Designing a minibinder against a Fis family transcriptional regulator

The surface that the binder covers is formed by a long helix, rich in charged side chains, and the strand beside it, with a short helix near the C-terminus at its rim. It belongs to a Fis family transcriptional regulator from Gammaproteobacteria. The binder has 70 residues, arranged as two helices joined by a loop.

Target sequence: MKKTDKKHEKAIITALTKVCDQAMETFEGFQWLTHQVDFNDISRSIKVTCVFETRAQVSHFIGSPTGGEKRKEMSRLIQSELKPLGIQLQDSFKQIKFDSEEACLEEHQGKWNHRLGNL

Starting binder: SAIAEILAAIGAAINYLIMQGKKLIKQALAELGGTDPNKLSEEERKELEKAIDEIIDKVVDEVYDELEKQ

Predicted starting complex, target first:
């Protein structure tokens, strides 16, 4: 790994940790988030997965009229914290995903490495 | 592939542990200051941010150093 990759990774984690803080105060059911990235092209490859407790919370967050606005708010928050790092998402709809502990438990026995490795 | 699954596991574990650790540190700081864990003082928030930055720094270094040995 290049030294600059570690520096970028630390900066991304720091920024997303701030997102996590605000999301925990703002969105019911939000638990944590994680990212995957290819350091050869960060802006195009970065994918953020926002994890909620239940499937119903995710469905409400994505699909309802009021949830749709909260989804946009989450997307805007993520992009605002990544922008100072020079990271501009190319397609935020595809690069920001929503998932749940319940779905991971039922479909992958709670093993996030298996679930995220298939994405 | 198995390599992609291993990398995803490491990334997920790092982010999850940092978030859980941050929750615990936030609560501990509030208990020491006698305030609601969601309403930390400015000094307590700075201490939390510093502690989290140190955790991120150490965890990323250790994980990436281990990956380089592979």
């Amino acid at each position: 790994m290049k030294k600059t990759d570690k520096k970028h990774e630390k900066a991304i984690i720091t920024a997303l940790t701030k997102v996590c803080d605000q999301a925990m105060e703002t969105f019911e059911g939000f638990q944590w988030l994680t990212h995957q990235v290819d350091f050869n092209d960060i802006s195009r490859s970065i994918k953020v997965t926002c994890v909620f407790e239940t499937r119903a919370q995710v469905s409400h967050f994505i699909g309802s009229p009021t949830g749709g606005e909260k989804r946009k708010e989450m997307s805007r928050l993520i992009q605002s914290e990544l922008k100072p790092l020079g990271i501009q998402l190319q397609d935020s709809f595809k690069q920001i995903k929503f998932d749940s502990e319940e779905a991971c438990l039922e479909e992958h026995q709670g093993k996030w490495n298996h679930r995220l490795g298939n994405l | 592939s198995a390599i992609a699954e291993i990398l995803a596991a490491i990334g997920a574990a790092i982010n999850y542990l940092i978030m859980q650790g941050k929750k615990l540190i936030k609560q501990a700081l509030a208990e020491l200051g006698g305030t609601d864990p969601n309403k930390l003082s400015e000094e307590e928030r700075k201490e939390l941010e510093k502690a989290i930055d140190e955790i991120i720094d150490k965890v990323v270094d250790e994980v990436y150093d281990e990956l380089e040995k592979q």

Every structure and outcome here reflects a computational model's view of the interface, and none is a laboratory measurement. Each design edits the reference, meaning the best binder so far, and is compared with it. The starting binder is the first reference.

Does M19->W weaken or strengthen the predicted association? It does neither, and the reference stays. In the binder's first helix, M19 rests against target T17, C20 and W32, while tryptophan lies against C20 and M24. The exchange of contacts appears roughly even.

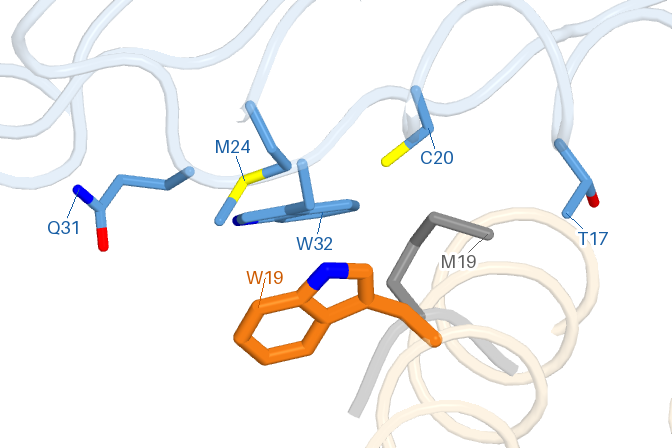
M19->W near target T17, C20, M24 and W32, with the old side chain gray, the new one orange and target residues blue. Throughout, dashed lines are the polar contacts of just the one model drawn; some don't hold up in repeat predictions, and the text doesn't count them.

Is I14->W + D53->H likely to harm binding? Yes, it is likely harmful. I14, in the first helix, only grazes target I13, and D53, in the second, only grazes target T14. The edited binder cannot be placed reliably. Larger rings may crowd the interface, but neither edit can be singled out.

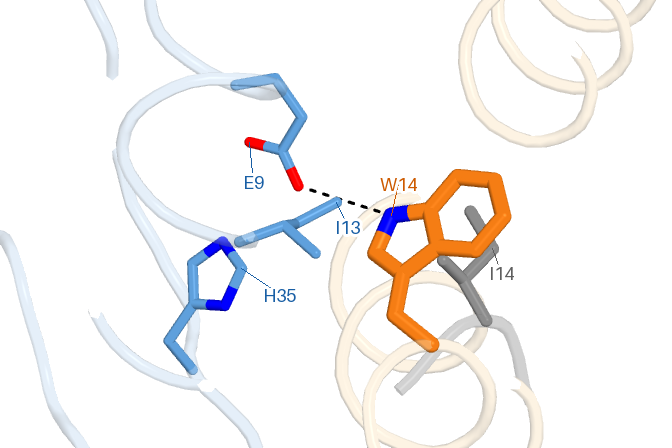
I14->W beside target E9, I13 and H35.

Is predicted binding lost with Y64->N? Yes, it declines. Near the end of the second helix, Y64 nestles among target M1, K6, E9 and F39 and hydrogen-bonds to E9. With asparagine, the binder's position is uncertain. The short amide probably cannot fill the space that the ring occupies.

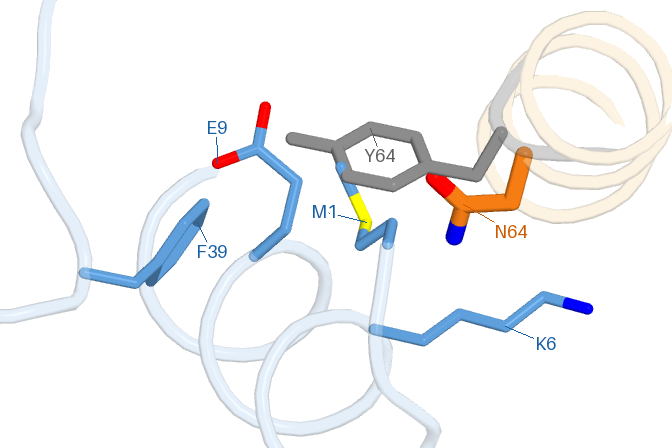
Y64->N among target M1, K6, E9 and F39.

Does G11->R weaken or strengthen the modelled association? It strengthens it greatly, and this design becomes the reference. Glycine in the first helix hardly reaches target T34, whereas arginine lies against target E9 and H35, making a salt bridge to the former and a hydrogen bond to the latter. Its length and charge seem to let it engage the target's helix and strand together. Binder A12 also settles onto target T34, and binder K23 hydrogen-bonds to target Q31, although binder E49 now approaches the like charge of target D21.

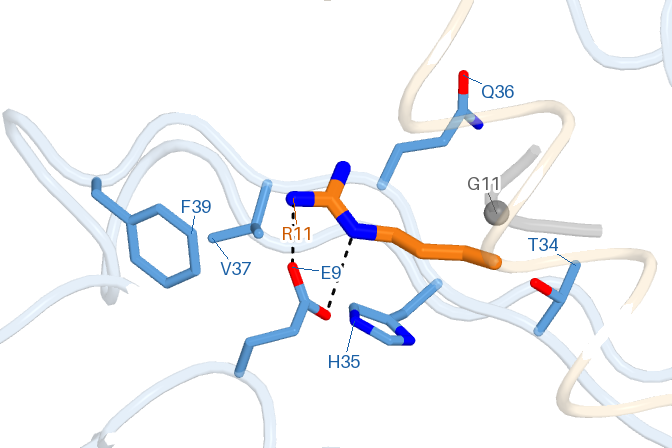
G11->R with target E9, T34, H35 and V37.

Is R11->G + G33->I likely to be harmful to binding? Yes, it is likely very harmful. The binder gives up the arginine that holds target E9 and H35, and no dependable arrangement emerges. G33, late in the first helix, has no lasting target contact, so the missing arginine is the likelier cause.

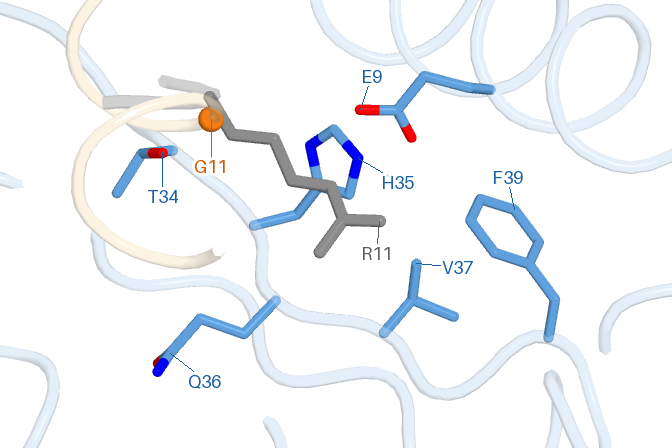
R11->G beside target E9, T34, H35 and V37.

Is binding expected to be lost with Y16->M + I56->W? Yes, it declines sharply. Y16 in the first helix leans on target W32, and I56 in the second meets target I13. The model cannot settle where the variant sits. Losing an aromatic partner, overfilling a hydrophobic contact or both could be responsible.

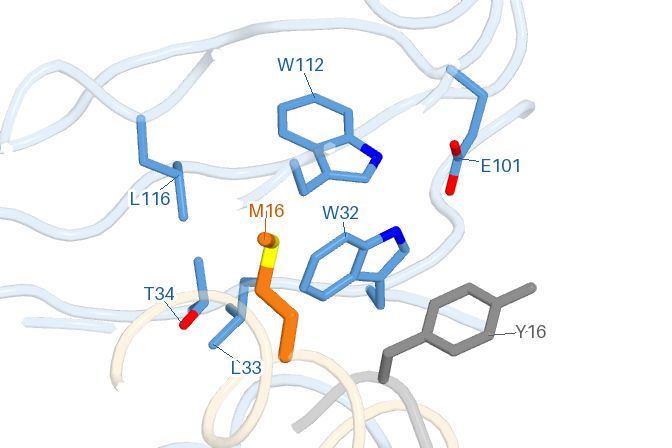
Y16->M, with the variant laid onto the earlier design's pose, near target W32, L33, T34 and L116.

Does R11->G + A12->G weaken or strengthen the computed association? It weakens it greatly, leaving no clear placement. Along with the arginine goes the methyl group of binder A12, a residue that fits against target W32 and T34 and makes a backbone hydrogen bond to T34. Adjacent glycines may also loosen the first helix, though the edits' shares are unknown.

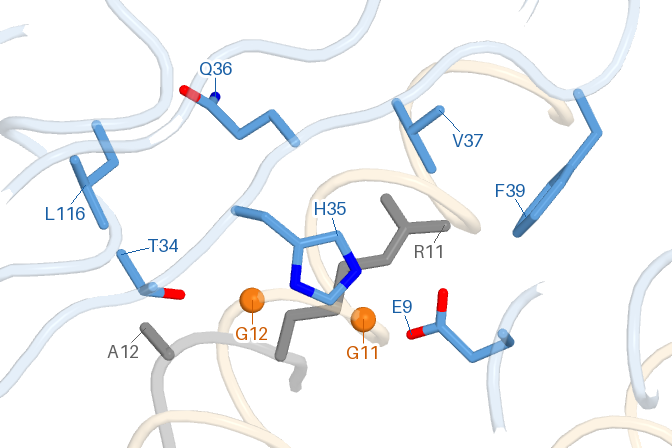
R11->G + A12->G near target E9, T34, H35 and L116.

Is Y64->N likely to harm binding now that the binder carries R11? Yes, likely by a wide margin. Here the tyrosine covers target M1, D5, K6 and E9 and hydrogen-bonds to E9, and the asparagine variant again has no reliable position. Arginine's hold on the same glutamate apparently cannot substitute for the ring.

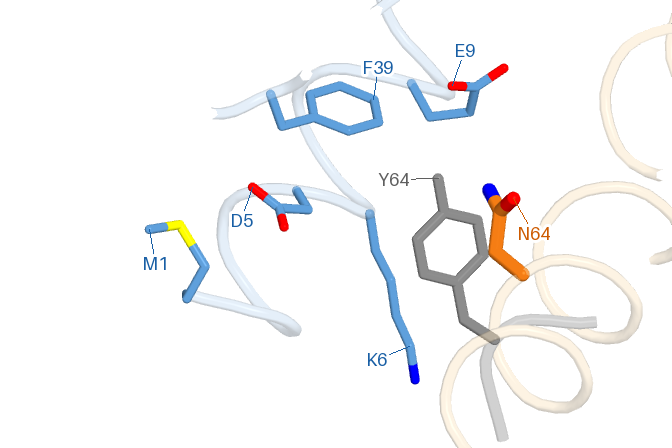
Y64->N with target M1, D5, K6 and E9.

Is predicted binding lost with M19->S? No, it is preserved, and the reference keeps methionine. M19 touches target C20, M24 and W32, whereas serine hydrogen-bonds to the backbone of target Q31. That polar contact may make up for the lost hydrophobic ones.

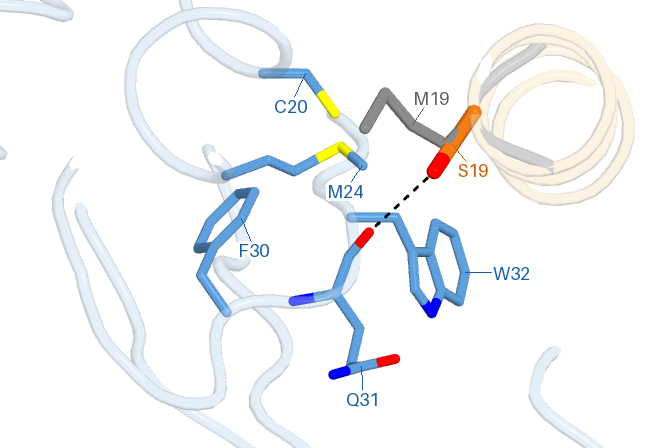
M19->S near target C20, M24, Q31 and W32.

Does R11->N + D57->Y weaken or strengthen the predicted association? It weakens it severely. Binder R11 pairs with target E9, and D57 in the second helix pairs with target K10. Neither neutral replacement can form a salt bridge, which may be why the variant finds no convincing fit, but their effects cannot be separated.

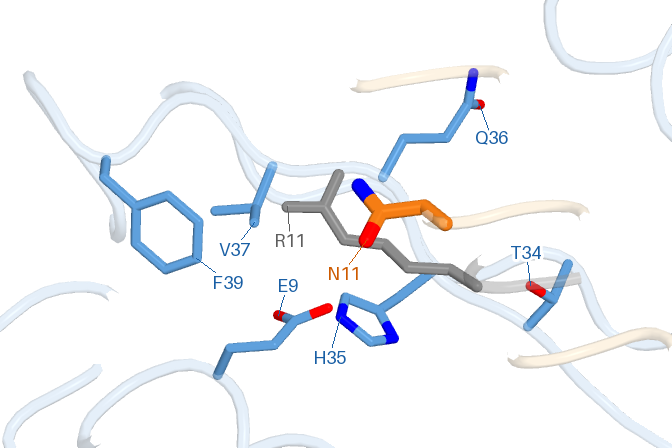
R11->N beside target E9, T34, H35 and V37.

Is I25->L likely to be harmful to binding? No, it is likely very beneficial, and L25 joins R11 in the reference. Neither side chain at this first-helix position keeps contact with the target, so direct contacts do not explain the gain. Elsewhere, binder N15 gains a hydrogen bond to target H35, and binder I18 and M19 reach target T17 and L16, respectively. Binder R11 and K23 lose their hydrogen bonds to target H35 and Q31, and binder M19 leaves target M24. The helix may be seated a little differently.

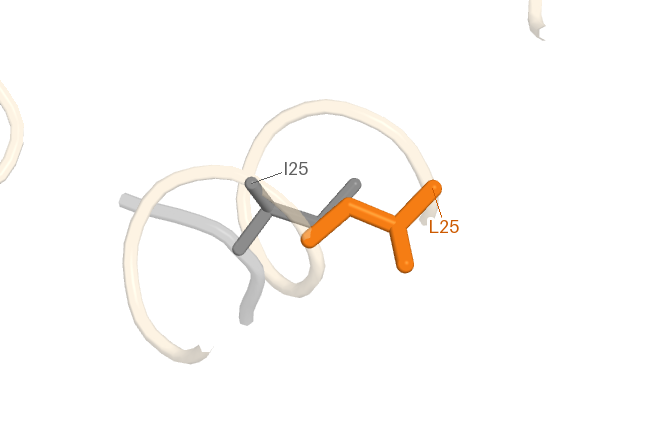
I25->L, with no target residue close enough to be drawn.

Is modelled binding lost with M19->W in this new reference? Yes, it declines steeply. M19 now sits among target L16, T17, C20, W32 and L33. Tryptophan trades L16 and L33 for target D21 and M24, while binder N15, I18 and Q20 lose their respective links to target H35, T17 and Q31. An edit that is neutral in the starting binder seems to disturb this altered fit.

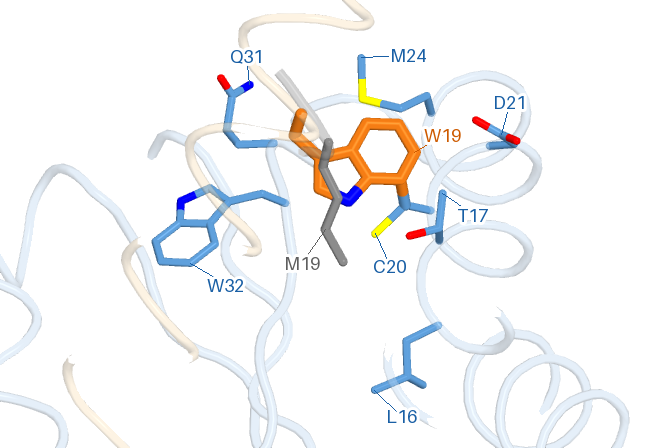
M19->W among target L16, T17, C20, D21, M24 and W32.

Does M19->W + K22->Y weaken or strengthen the computed association? It strengthens it, and both edits enter the reference. W19 lies against target C20, D21, M24 and W32 and, unlike methionine, hydrogen-bonds to the backbone of target Q31. One turn along, Y22 replaces lysine's salt bridge to target D21 with a hydrogen bond and also covers target T17. Binder I18 reaches target I13, and binder E49 no longer sits near target D21. Since tryptophan alone fares much worse, the tyrosine makes the difference in its presence, perhaps by letting the larger ring settle.

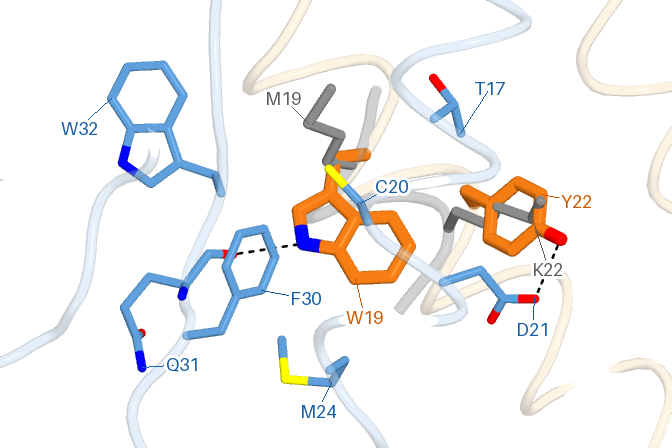
M19->W + K22->Y with target T17, C20, D21, M24, Q31 and W32.

Is N38->E likely to harm binding? No, it is likely neutral, and the reference is unchanged. Both residues touch target E25 from the binder's loop. Glutamate brings a negative charge near target D21 and E25, but water and loop flexibility may soften the repulsion.

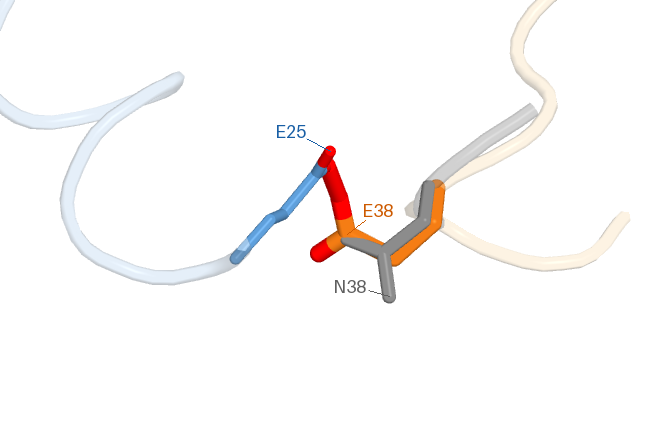
N38->E beside target E25.

Is predicted binding lost with R11->G alone? Yes, it declines greatly. In this reference, R11 lies against target E9 and H35, forms a salt bridge with E9 and hydrogen-bonds to the backbone of target V37. Glycine merely brushes target T34. Binder A12 also loses its hydrogen bond to target T34, and binder D61 its salt bridge to target K6, suggesting that arginine steadies both binder helices.

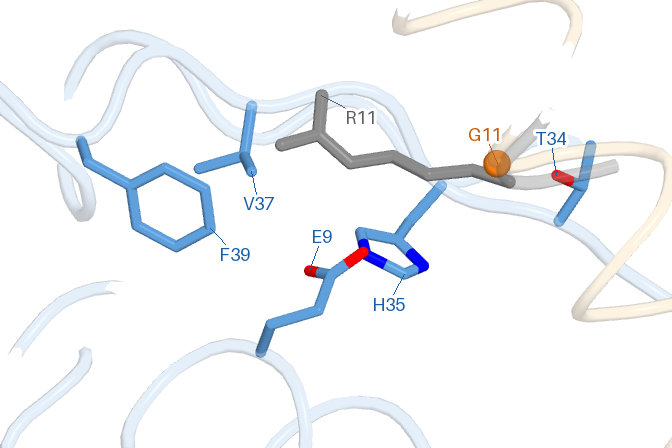
R11->G near target E9, T34, H35 and V37.

Does I56->Y weaken or strengthen the modelled association? It weakens it greatly. I56 fits among target K10, I13 and T14, whereas tyrosine only skims target T17. Binder A8, R11 and A12 also lose contacts along the target's strand and the loop after it. The ring is probably too large for this spot, a reading consistent with the earlier design containing I56->W.

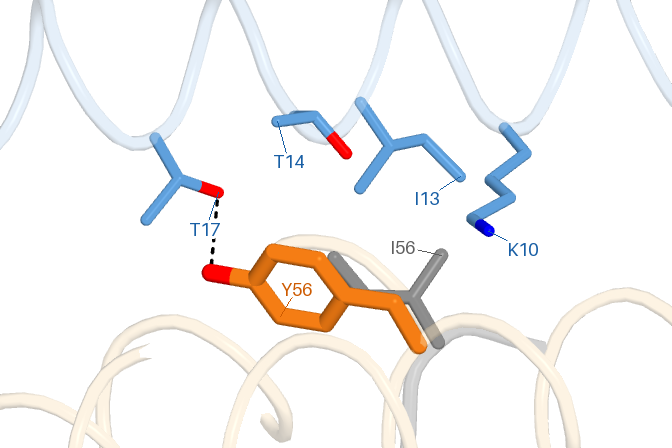
I56->Y with target K10, I13, T14 and T17.

Is A12->G + Y22->K likely to be harmful to binding? Yes, it is likely very harmful. Glycine keeps the backbone hydrogen bond to target T34 but loses alanine's snug contact with target W32 and T34. Lysine regains the salt bridge to target D21 but leaves target T17, and binder N15 lets go of target T34. Pairing W19 with K22 in the binder is already unfavorable, so the cost of glycine itself is unclear.

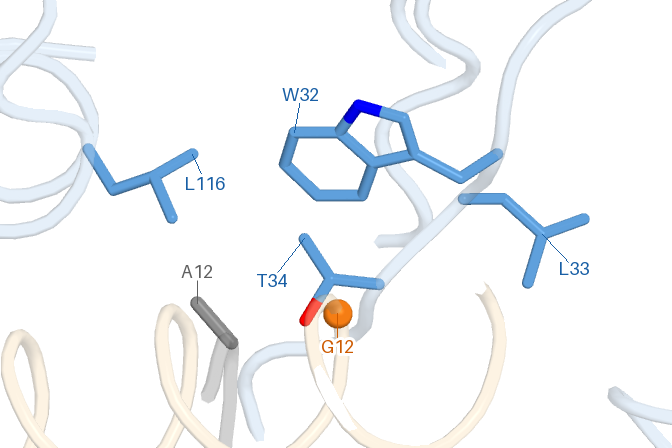
A12->G beside target W32, L33, T34 and L116.

Is binding expected to be lost with R11->G + N15->I? Yes, it falls sharply. Glycine again forfeits the links to target E9, H35 and V37. One turn away, isoleucine exchanges asparagine's hydrogen bonds to target T34 and H35 for nonpolar contact with these residues and target I13. Removing arginine is enough for a large drop, so this shows only that isoleucine does not rescue it.

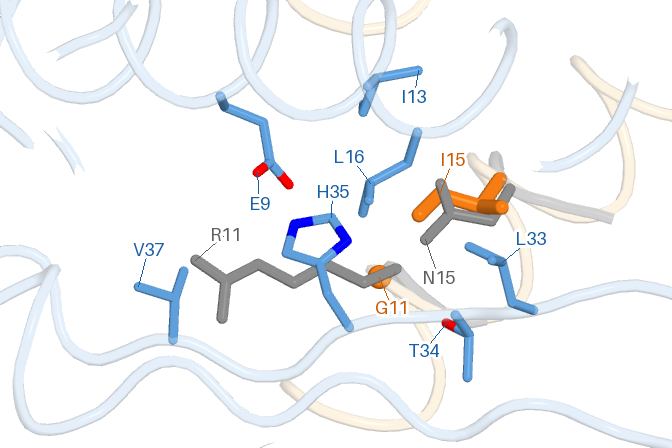
R11->G + N15->I near target E9, I13, T34, H35 and V37.

Does R11->K weaken or strengthen the predicted association? It weakens it. Lysine keeps the positive charge but makes no persistent target contact, where arginine holds target E9, H35 and V37. Binder A12 also slips off target W32. Arginine's longer reach and broad hydrogen-bonding tip appear to matter beyond charge alone.

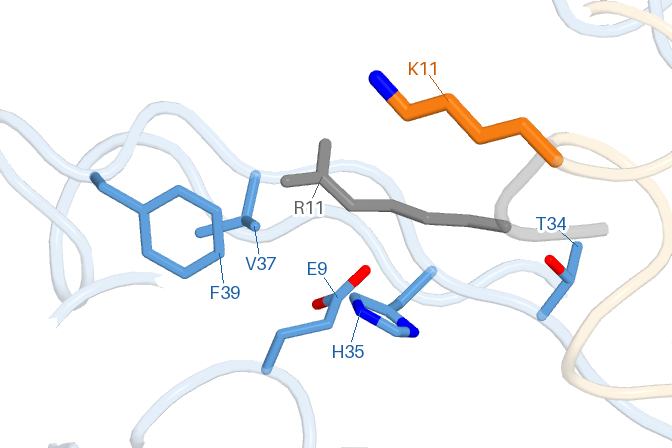
R11->K with target E9, T34, H35 and V37.

The best design overall carries G11->R + M19->W + K22->Y + I25->L. It is predicted to bind far better than the starting binder, and its interface is modelled with confidence.

Final binder: SAIAEILAAIRAAINYLIWQGYKLLKQALAELGGTDPNKLSEEERKELEKAIDEIIDKVVDEVYDELEKQ

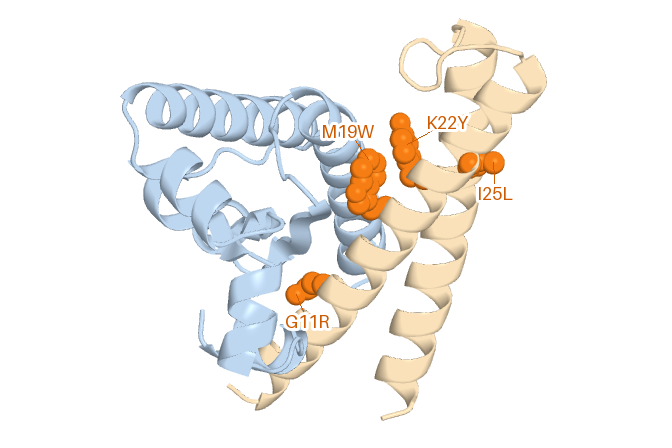
The whole final complex, with the target pale blue, the binder pale orange and side chains that differ from the start as orange spheres.

What does this target want from a binder? The predictions favor arginine at binder position 11, spanning target E9, H35 and V37, and tyrosine at 64, covering the start of the target's long helix. They favor a compact hydrophobic side chain, isoleucine, at 56 against target I13. Binder position 19 depends on its neighbors: with leucine at 25, itself favored despite having no steady target contact, tryptophan helps when accompanied by tyrosine at 22.

The best model also retains binder A12, N15 and Y16 along the target's strand, and acidic binder D57, D61 and D65 facing the target's K6 and K10, though none is tested alone. The predictions argue against glycine or lysine at binder position 11, asparagine at 64, a large aromatic ring at 56, and tryptophan at 19 beside lysine at 22 once leucine occupies 25.